The chemical problem at this site on the toxin HigB-2, from Alphaproteobacteria, was to cover an acidic helix and an adjacent patch of aromatic and aliphatic side chains. Carboxylates are costly to bury without partners, whereas nonpolar surfaces favor close contact away from water.

The target sequence was: MQTVAETSLFVKQATALFTDDERRDLIDFLATHPQAGDEIPGAGGVRKLRFGAKGKGKRGGARVIYYWYGDDAPIYALLVYGKNERRI

The starting binder, a nanobody (VHH), was: EVQLAESGGGLVEPGGSLRLSCAASGRTQDIRFDGWGRQAPGKQRELVATITRSGNIYYVDSVKGRFTISRDNAKNTVYLQMNSLKPEDTAVYYCNAPERLRGGGFRESWGQGTQVTVSS

Predicted complex (target, then binder):
Amino acid sequence: MQTVAETSLFVKQATALFTDDERRDLIDFLATHPQAGDEIPGAGGVRKLRFGAKGKGKRGGARVIYYWYGDDAPIYALLVYGKNERRI
Amino acid sequence: EVQLAESGGGLVEPGGSLRLSCAASGRTQDIRFDGWGRQAPGKQRELVATITRSGNIYYVDSVKGRFTISRDNAKNTVYLQMNSLKPEDTAVYYCNAPERLRGGGFRESWGQGTQVTVSS
């Protein structure tokens, strides 16, 4: 099982989107299935995971951006945002 | 330890439906999420769907909109409703229920598998 390291940005965003239990379950999911997300082309191991959310009033899916290089290094949870939240 | 028992596999025509069940027994309190993987002949096992205890859901893109995962907490059972089945869905389907360990990490638990065959 790989370690998941959370960035300060990820913690802030995840706390806004998820209950504490939901955030822990997401981290546990990344630790067990790091290959589930799709590689972002040209990003050198950065992946995007679509994860259904039912948390703090935000319905629909969440998008989790994380880094997974291989089995010997930590997974880095970089950021997370809701499906309706677009980059501006 | 956790023991997993899959059922519901079978032979079905394209466009048909099947419902898989996975009953968990033993020390189920440490399971925070469970789900389904599948392995077709000559291929690596892939994660198909996952549901967490808090209700978060993942689907692999190839089944999204066709498969639905659900859980009955009273029975410690997870279900996979498979609709609009395609020949590409032919595989052995495995139940997965990683057990959280004291001190961190997970012990992976996989069932014995149930065969799903979609023949044209």

Residues are numbered sequentially along each chain, without an antibody numbering scheme. All structures and outcomes here were computed from models of the interface, and none was measured.

In the starting model, the binder's CDR1 and CDR3 lay against the target helix carrying Asp25, Asp28 and Phe29, while CDR2 reached from that helix to the strand ending at Gly52. Each mutant was compared with the template, the best design up to that point.

The first mutant, F33Y/T52M/F106E, was predicted to bind far worse. In the template, binder Phe33 in CDR1 had rested on target Asp28, Phe29 and Thr32, Thr52 in CDR2 on target Asp25, and Phe106 in CDR3 on target Asp28 and Thr32. The mutant could not be placed reliably, so its contacts were unknown. A glutamate beside target Asp28 may have been repelled, but the edits could not be separated.

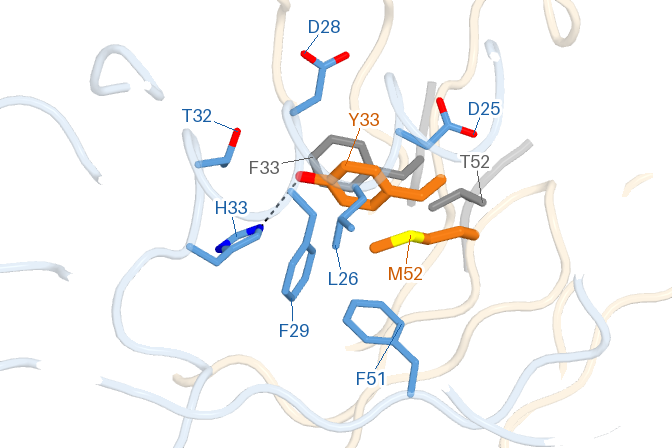
F33Y and T52M are shown near target Asp25, Asp28, Phe29 and Thr32, with old side chains in gray, new ones in orange and target residues in blue. The close-ups each come from a single predicted structure, whose polar contacts are dashed; the discussion ignores those that don't recur across predictions.

With N56Q/I57T/R107V, predicted binding was greatly reduced. Binder Asn56 in CDR2 had touched target Glu22 and Phe51 and hydrogen-bonded to the backbone of target Gly52, which also paired with the backbone of binder Ile57. Binder Arg107 in CDR3 had no consistent partner. No dependable pose emerged, though the longer glutamine may have fitted poorly against the strand.

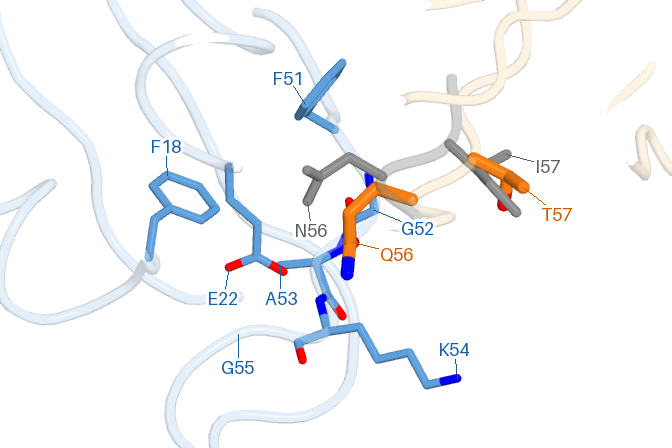
N56Q and I57T are laid onto the template's pose beside target Glu22, Phe51 and Gly52.

Y58K/G105M/E108H made the modelled interface deteriorate sharply. Binder Tyr58 in CDR2 had lain against target Phe29, Ala36 and Leu49, with a hydrogen bond to the Ala36 backbone. In CDR3, Gly105 and Glu108 had only grazed target Met1 and Thr32, respectively. The mutant's position was uncertain, but a flexible, charged lysine was plausibly a poor substitute for a ring on a nonpolar patch.

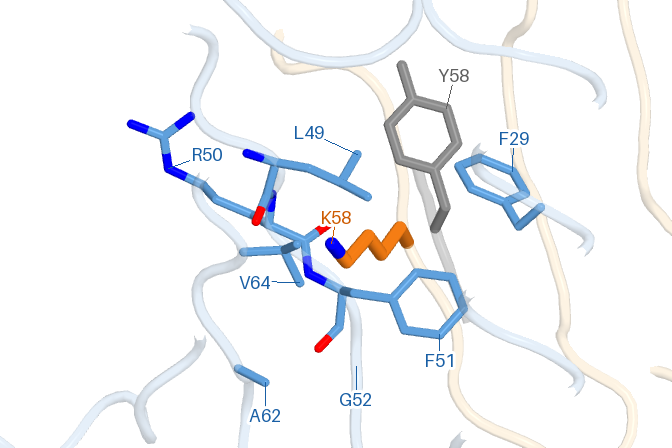
Y58K is laid onto the template's pose near target Phe29, Leu49 and Phe51.

S54W/Y58H/F106N was expected to hurt binding severely, and the model found no settled arrangement. Binder Ser54 in CDR2 had nestled against target Asp21 and Glu22, hydrogen-bonding to target Asp25 through both backbone and side chain. Tryptophan would bring great bulk to that spot and remove the hydroxyl. Nonpolar surface was also reduced at binder positions 58 and 106, so the blame could have been shared.

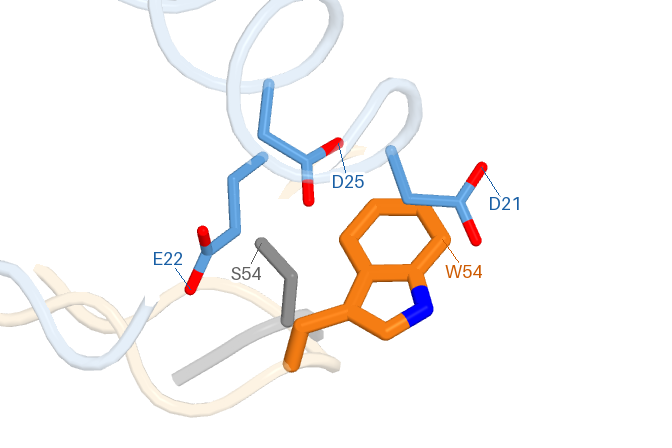
S54W is laid onto the template's pose among target Asp21, Glu22 and Asp25.

Y58F/N96E/G105L was predicted to bind worse. Phenylalanine kept the ring at binder position 58 but lacked the hydroxyl that presumably bonded to target Ala36. In CDR3, glutamate replaced the Asn96 that had hydrogen-bonded to target His33, and leucine added bulk near target Met1. Without a trustworthy pose, the missing hydroxyl remained only one candidate cause.

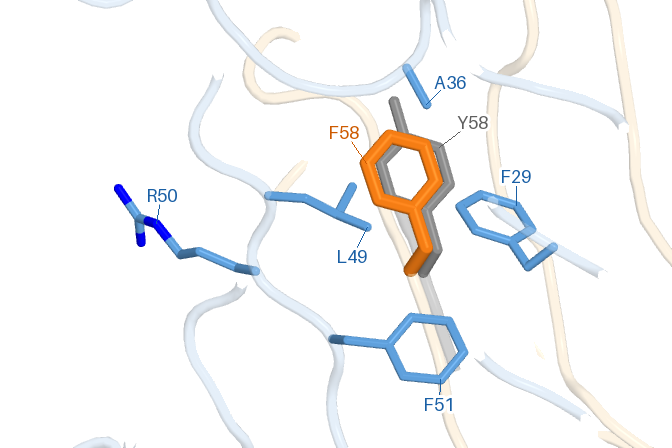
Y58F is shown beside target Phe29, Ala36 and Leu49.

For F33P/S54T/R100G, the modelled interface deteriorated greatly. Binder Arg100 in CDR3 had formed a salt bridge with target Asp28, although it also lay against the similarly charged target Arg24. Glycine removed that side chain, proline constrained the CDR1 backbone, and threonine added a methyl group near target Asp25. The complex was too uncertain to show which mattered.

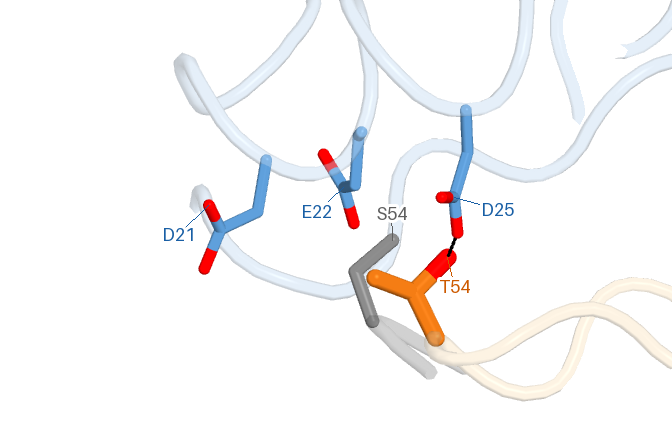
S54T is shown with target Asp21, Glu22 and Asp25.

Predicted binding was much reduced by N56S/Y58G/F106L, which yielded no reliable pose. All the edits shrank binder side chains that had touched the target. The most drastic was at position 58, where glycine left nothing to cover target Phe29 and Leu49 or to reach toward Ala36.

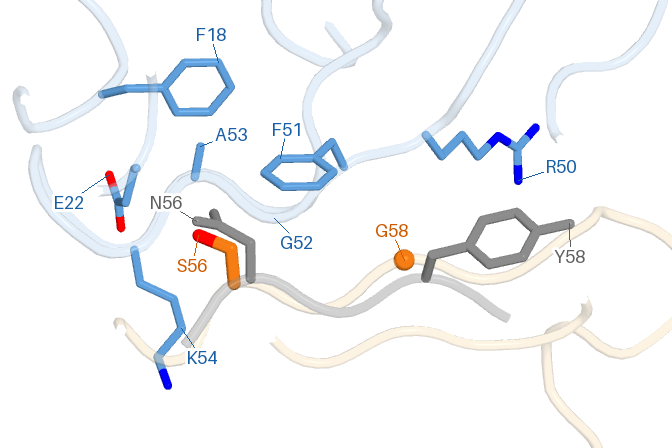
N56S and Y58G are shown near target Glu22, Arg50, Phe51 and Gly52.

N56S/G105T/F106L was predicted to bind better, and became the template. Binder Ser56 lay against target Phe51 and Ala53, giving up the asparagine's contact with Glu22 and its bond to Gly52. Binder Leu106 touched target Met1 and Asp28 in place of Asp28 and Thr32, while Thr105 had no lasting partner. Elsewhere, binder Arg32 in CDR1 gained a salt bridge to target Asp28 and drew near Arg24, binder Arg100 moved away from Arg24, and binder Phe33 reached target His33.

No single edit could be credited. However, the preceding mutant shared N56S and F106L, so the contrast suggested that losing Tyr58 had been costly, although position 105 also differed.

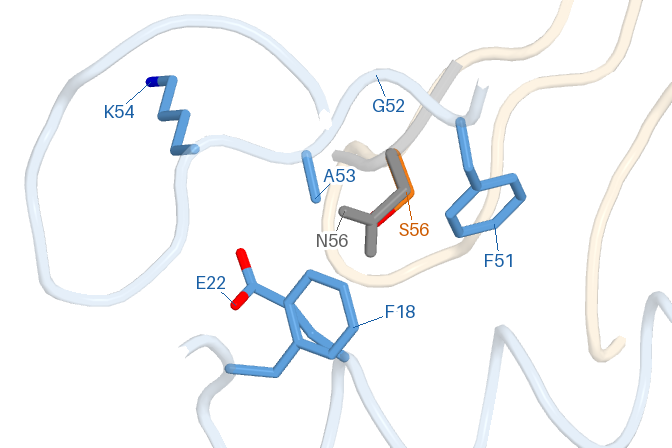
N56S is shown beside target Glu22, Phe51, Gly52 and Ala53.

Y58V, made alone, reduced predicted binding. Binder Val58 still touched target Phe29, Leu49 and Phe51, as the tyrosine had in this template, and binder Thr52 gained a contact with Phe51. What disappeared was the contact with target Ala36 and the hydrogen bond to its backbone. Nonpolar character thus seemed insufficient, and the tyrosine's reach and hydroxyl probably mattered too.

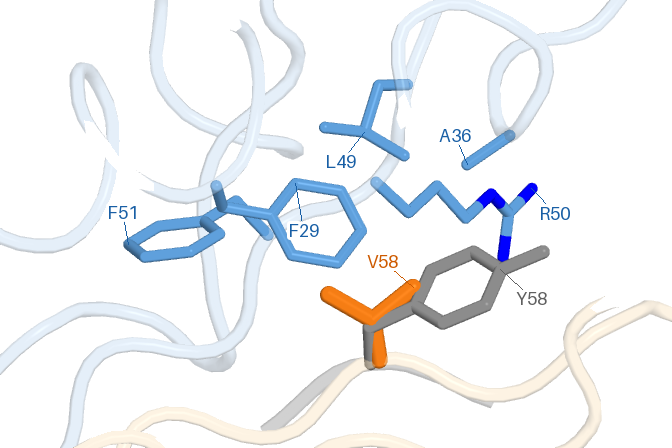
Y58V is shown among target Phe29, Ala36, Leu49 and Phe51.

T28I/I57T/R100L was predicted to bind much worse, and could not be positioned with confidence. Binder Thr28 in CDR1 had no regular contact, and Ile57 had bonded to target Gly52 through its backbone, which threonine could also do. Leucine at binder position 100 could not form the salt bridge to target Asp28, making it the likeliest suspect on chemical grounds.

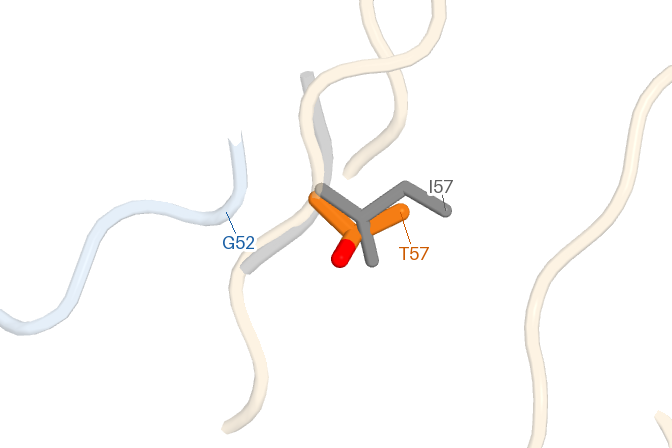
I57T is shown next to target Gly52.

The modelled interface deteriorated heavily with F33I/Y58I/R100V. Branched aliphatic residues replaced the binder's ring over target Phe29 and His33, its hydrogen-bond donor to target Ala36, and an arginine paired with target Asp28. No credible pose resulted. The outcome agreed with earlier losses at positions 58 and 100, but said little about position 33.

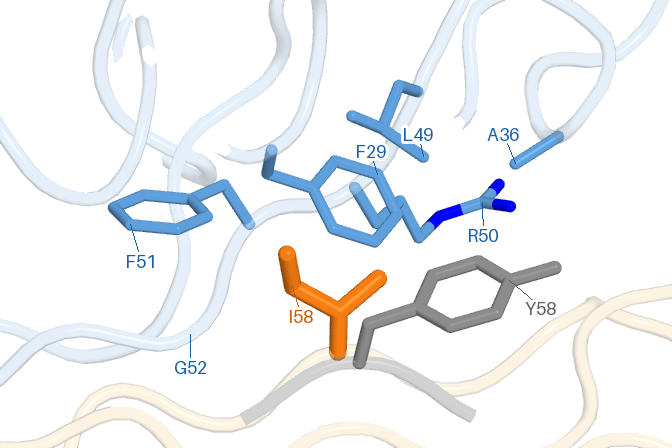
Y58I is shown near target Phe29, Ala36, Leu49 and Phe51.

R32K/T50V/E108R was expected to hurt binding greatly, and its placement was unresolved. Binder Arg32 had bridged target Asp25 and Asp28, Thr50 in CDR2 had touched target Phe29, and Glu108 had rested on target Thr32. Lysine kept the charge at position 32 but lacked the broad guanidinium group suited to spanning carboxylates. The lost hydroxyl at position 50 or the charge reversal at 108 could equally have contributed.

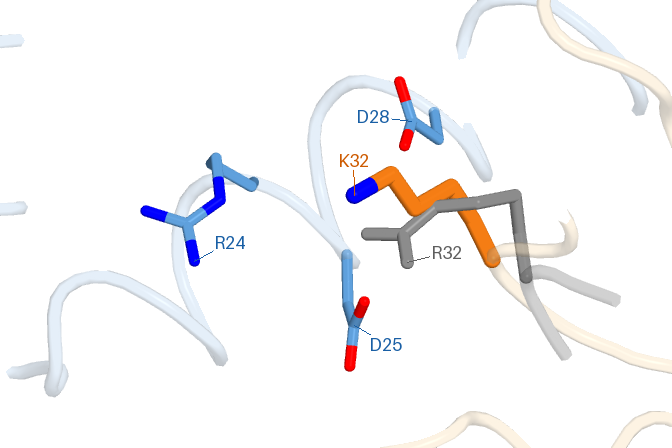
R32K is shown with target Arg24, Asp25 and Asp28.

P98A improved predicted binding and was carried forward. Binder Pro98 in CDR3 had leaned on target Thr32, whereas the alanine made no persistent contact. The contacts did not explain the gain, though removing proline's backbone restriction may have let the loop settle more favorably.

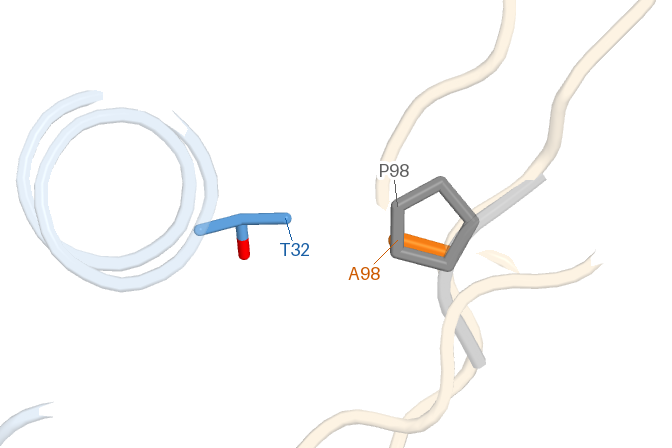
P98A is shown beside target Thr32.

With I57T alone, predicted binding was essentially unchanged, and the template was kept. Binder Thr57 made the same backbone hydrogen bond to target Gly52 as isoleucine had. Both residues are beta-branched and suit an extended backbone, which probably explained the tolerance. This also suggested that the accompanying edits had caused the earlier losses involving I57T.

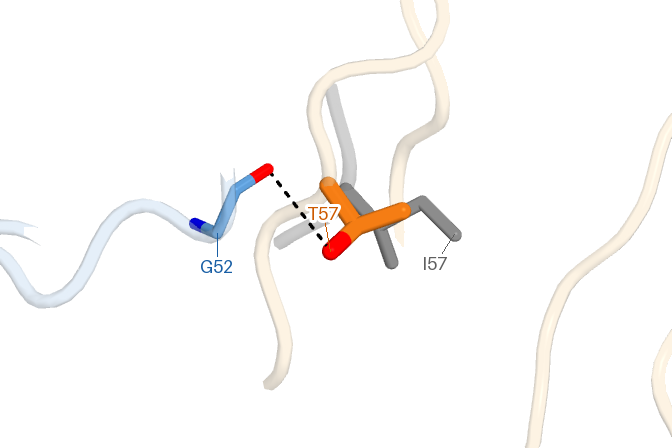
I57T is shown opposite target Gly52.

F33Y/G55D/L106N was predicted to bind far worse. Binder Tyr33 hydrogen-bonded to target His33 but lost the phenylalanine's packing against Asp28, Phe29, Thr32 and His33. Binder Asn106 only brushed target Met1 and Thr32, where leucine had sat firmly against Met1 and Asp28. In CDR2, Asp55 skimmed target Gly52 as glycine had, and framework Lys64 came against target Arg50. Weaker packing at position 106, a poorly accommodated tyrosine or extra negative charge near an acidic site could each have hurt.

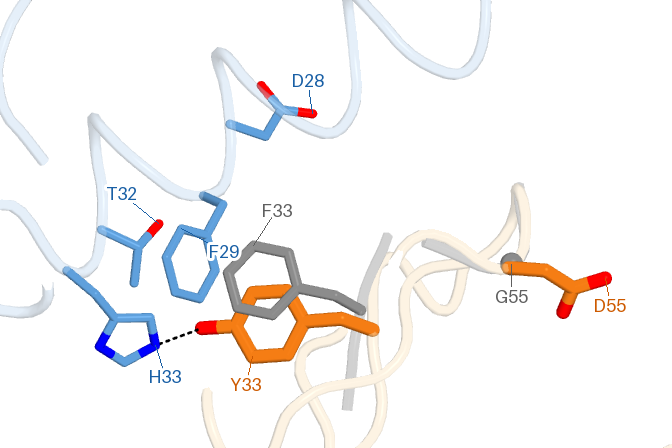
F33Y and G55D are shown with target Asp28, Phe29, Thr32 and His33.

With F33S/I57T/E108L, the modelled interface improved, and the mutant became the template. Binder Ser33 gave up the ring's contacts with the target helix, and Thr57 kept the backbone bond to target Gly52. Binder Leu108 lay against target His33, to which Glu108 had hydrogen-bonded in the preceding template, and binder Thr52 gained contact with target Phe51.

Since I57T had been neutral alone, the gain probably came from F33S, E108L or both. Leucine offered nonpolar cover for the histidine ring and removed a negative charge near an acidic surface. The ring at binder position 33 was evidently dispensable in this setting, despite its broad contact.

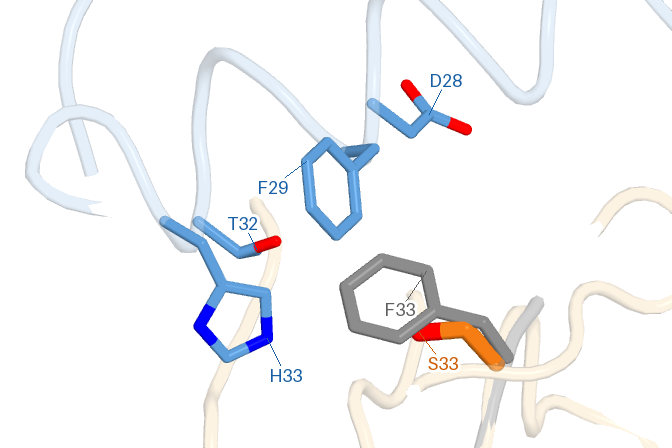
F33S is shown near target Asp28, Phe29, Thr32 and His33.

The best design overall carried F33S/N56S/I57T/P98A/G105T/F106L/E108L. It had a confidently modelled interface and was predicted to bind far better than the starting nanobody.

Its sequence was: EVQLAESGGGLVEPGGSLRLSCAASGRTQDIRSDGWGRQAPGKQRELVATITRSGSTYYVDSVKGRFTISRDNAKNTVYLQMNSLKPEDTAVYYCNAAERLRGGTLRLSWGQGTQVTVSS

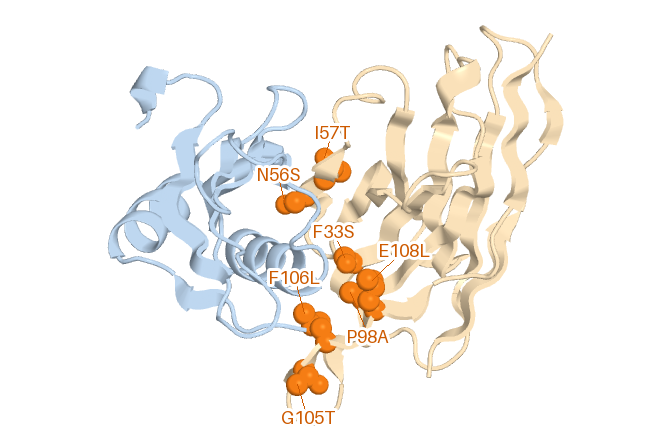
The whole final complex is shown with the target in pale blue, the binder in pale orange and the side chains that differ from the start as orange spheres.

Taken together, the predictions favored a binder that met the target's carboxylates with arginines and small hydroxyl residues. In the final model, binder Arg32 paired with target Asp25 and Arg100 with target Asp28, while binder Thr52 and Ser54 hydrogen-bonded to Asp25. Every mutant that altered these positions fared much worse, although none altered one alone. The clearest side-chain preference was for binder Tyr58, which covered target Phe29 and bonded to the Ala36 backbone, with framework Leu47 and CDR2 Thr50 also resting on Phe29. Along the target strand, the models accepted a small serine at binder position 56 and either isoleucine or threonine at 57, where the backbone made the bond to Gly52.

In CDR3, the predictions favored alanine over proline at position 98. The best design also had Leu106 against target Met1, Asp28 and Thr32, Leu108 against target His33, and serine at binder position 33, all introduced in combinations. The changes to avoid, on this computed evidence, were replacing Tyr58 and, less certainly, removing the arginines, enlarging position 54 or putting a polar or acidic residue at 106. Like charges remained close between binder Asp61 and target Asp38 and between binder Lys64 and target Arg50, and relieving them was never tested.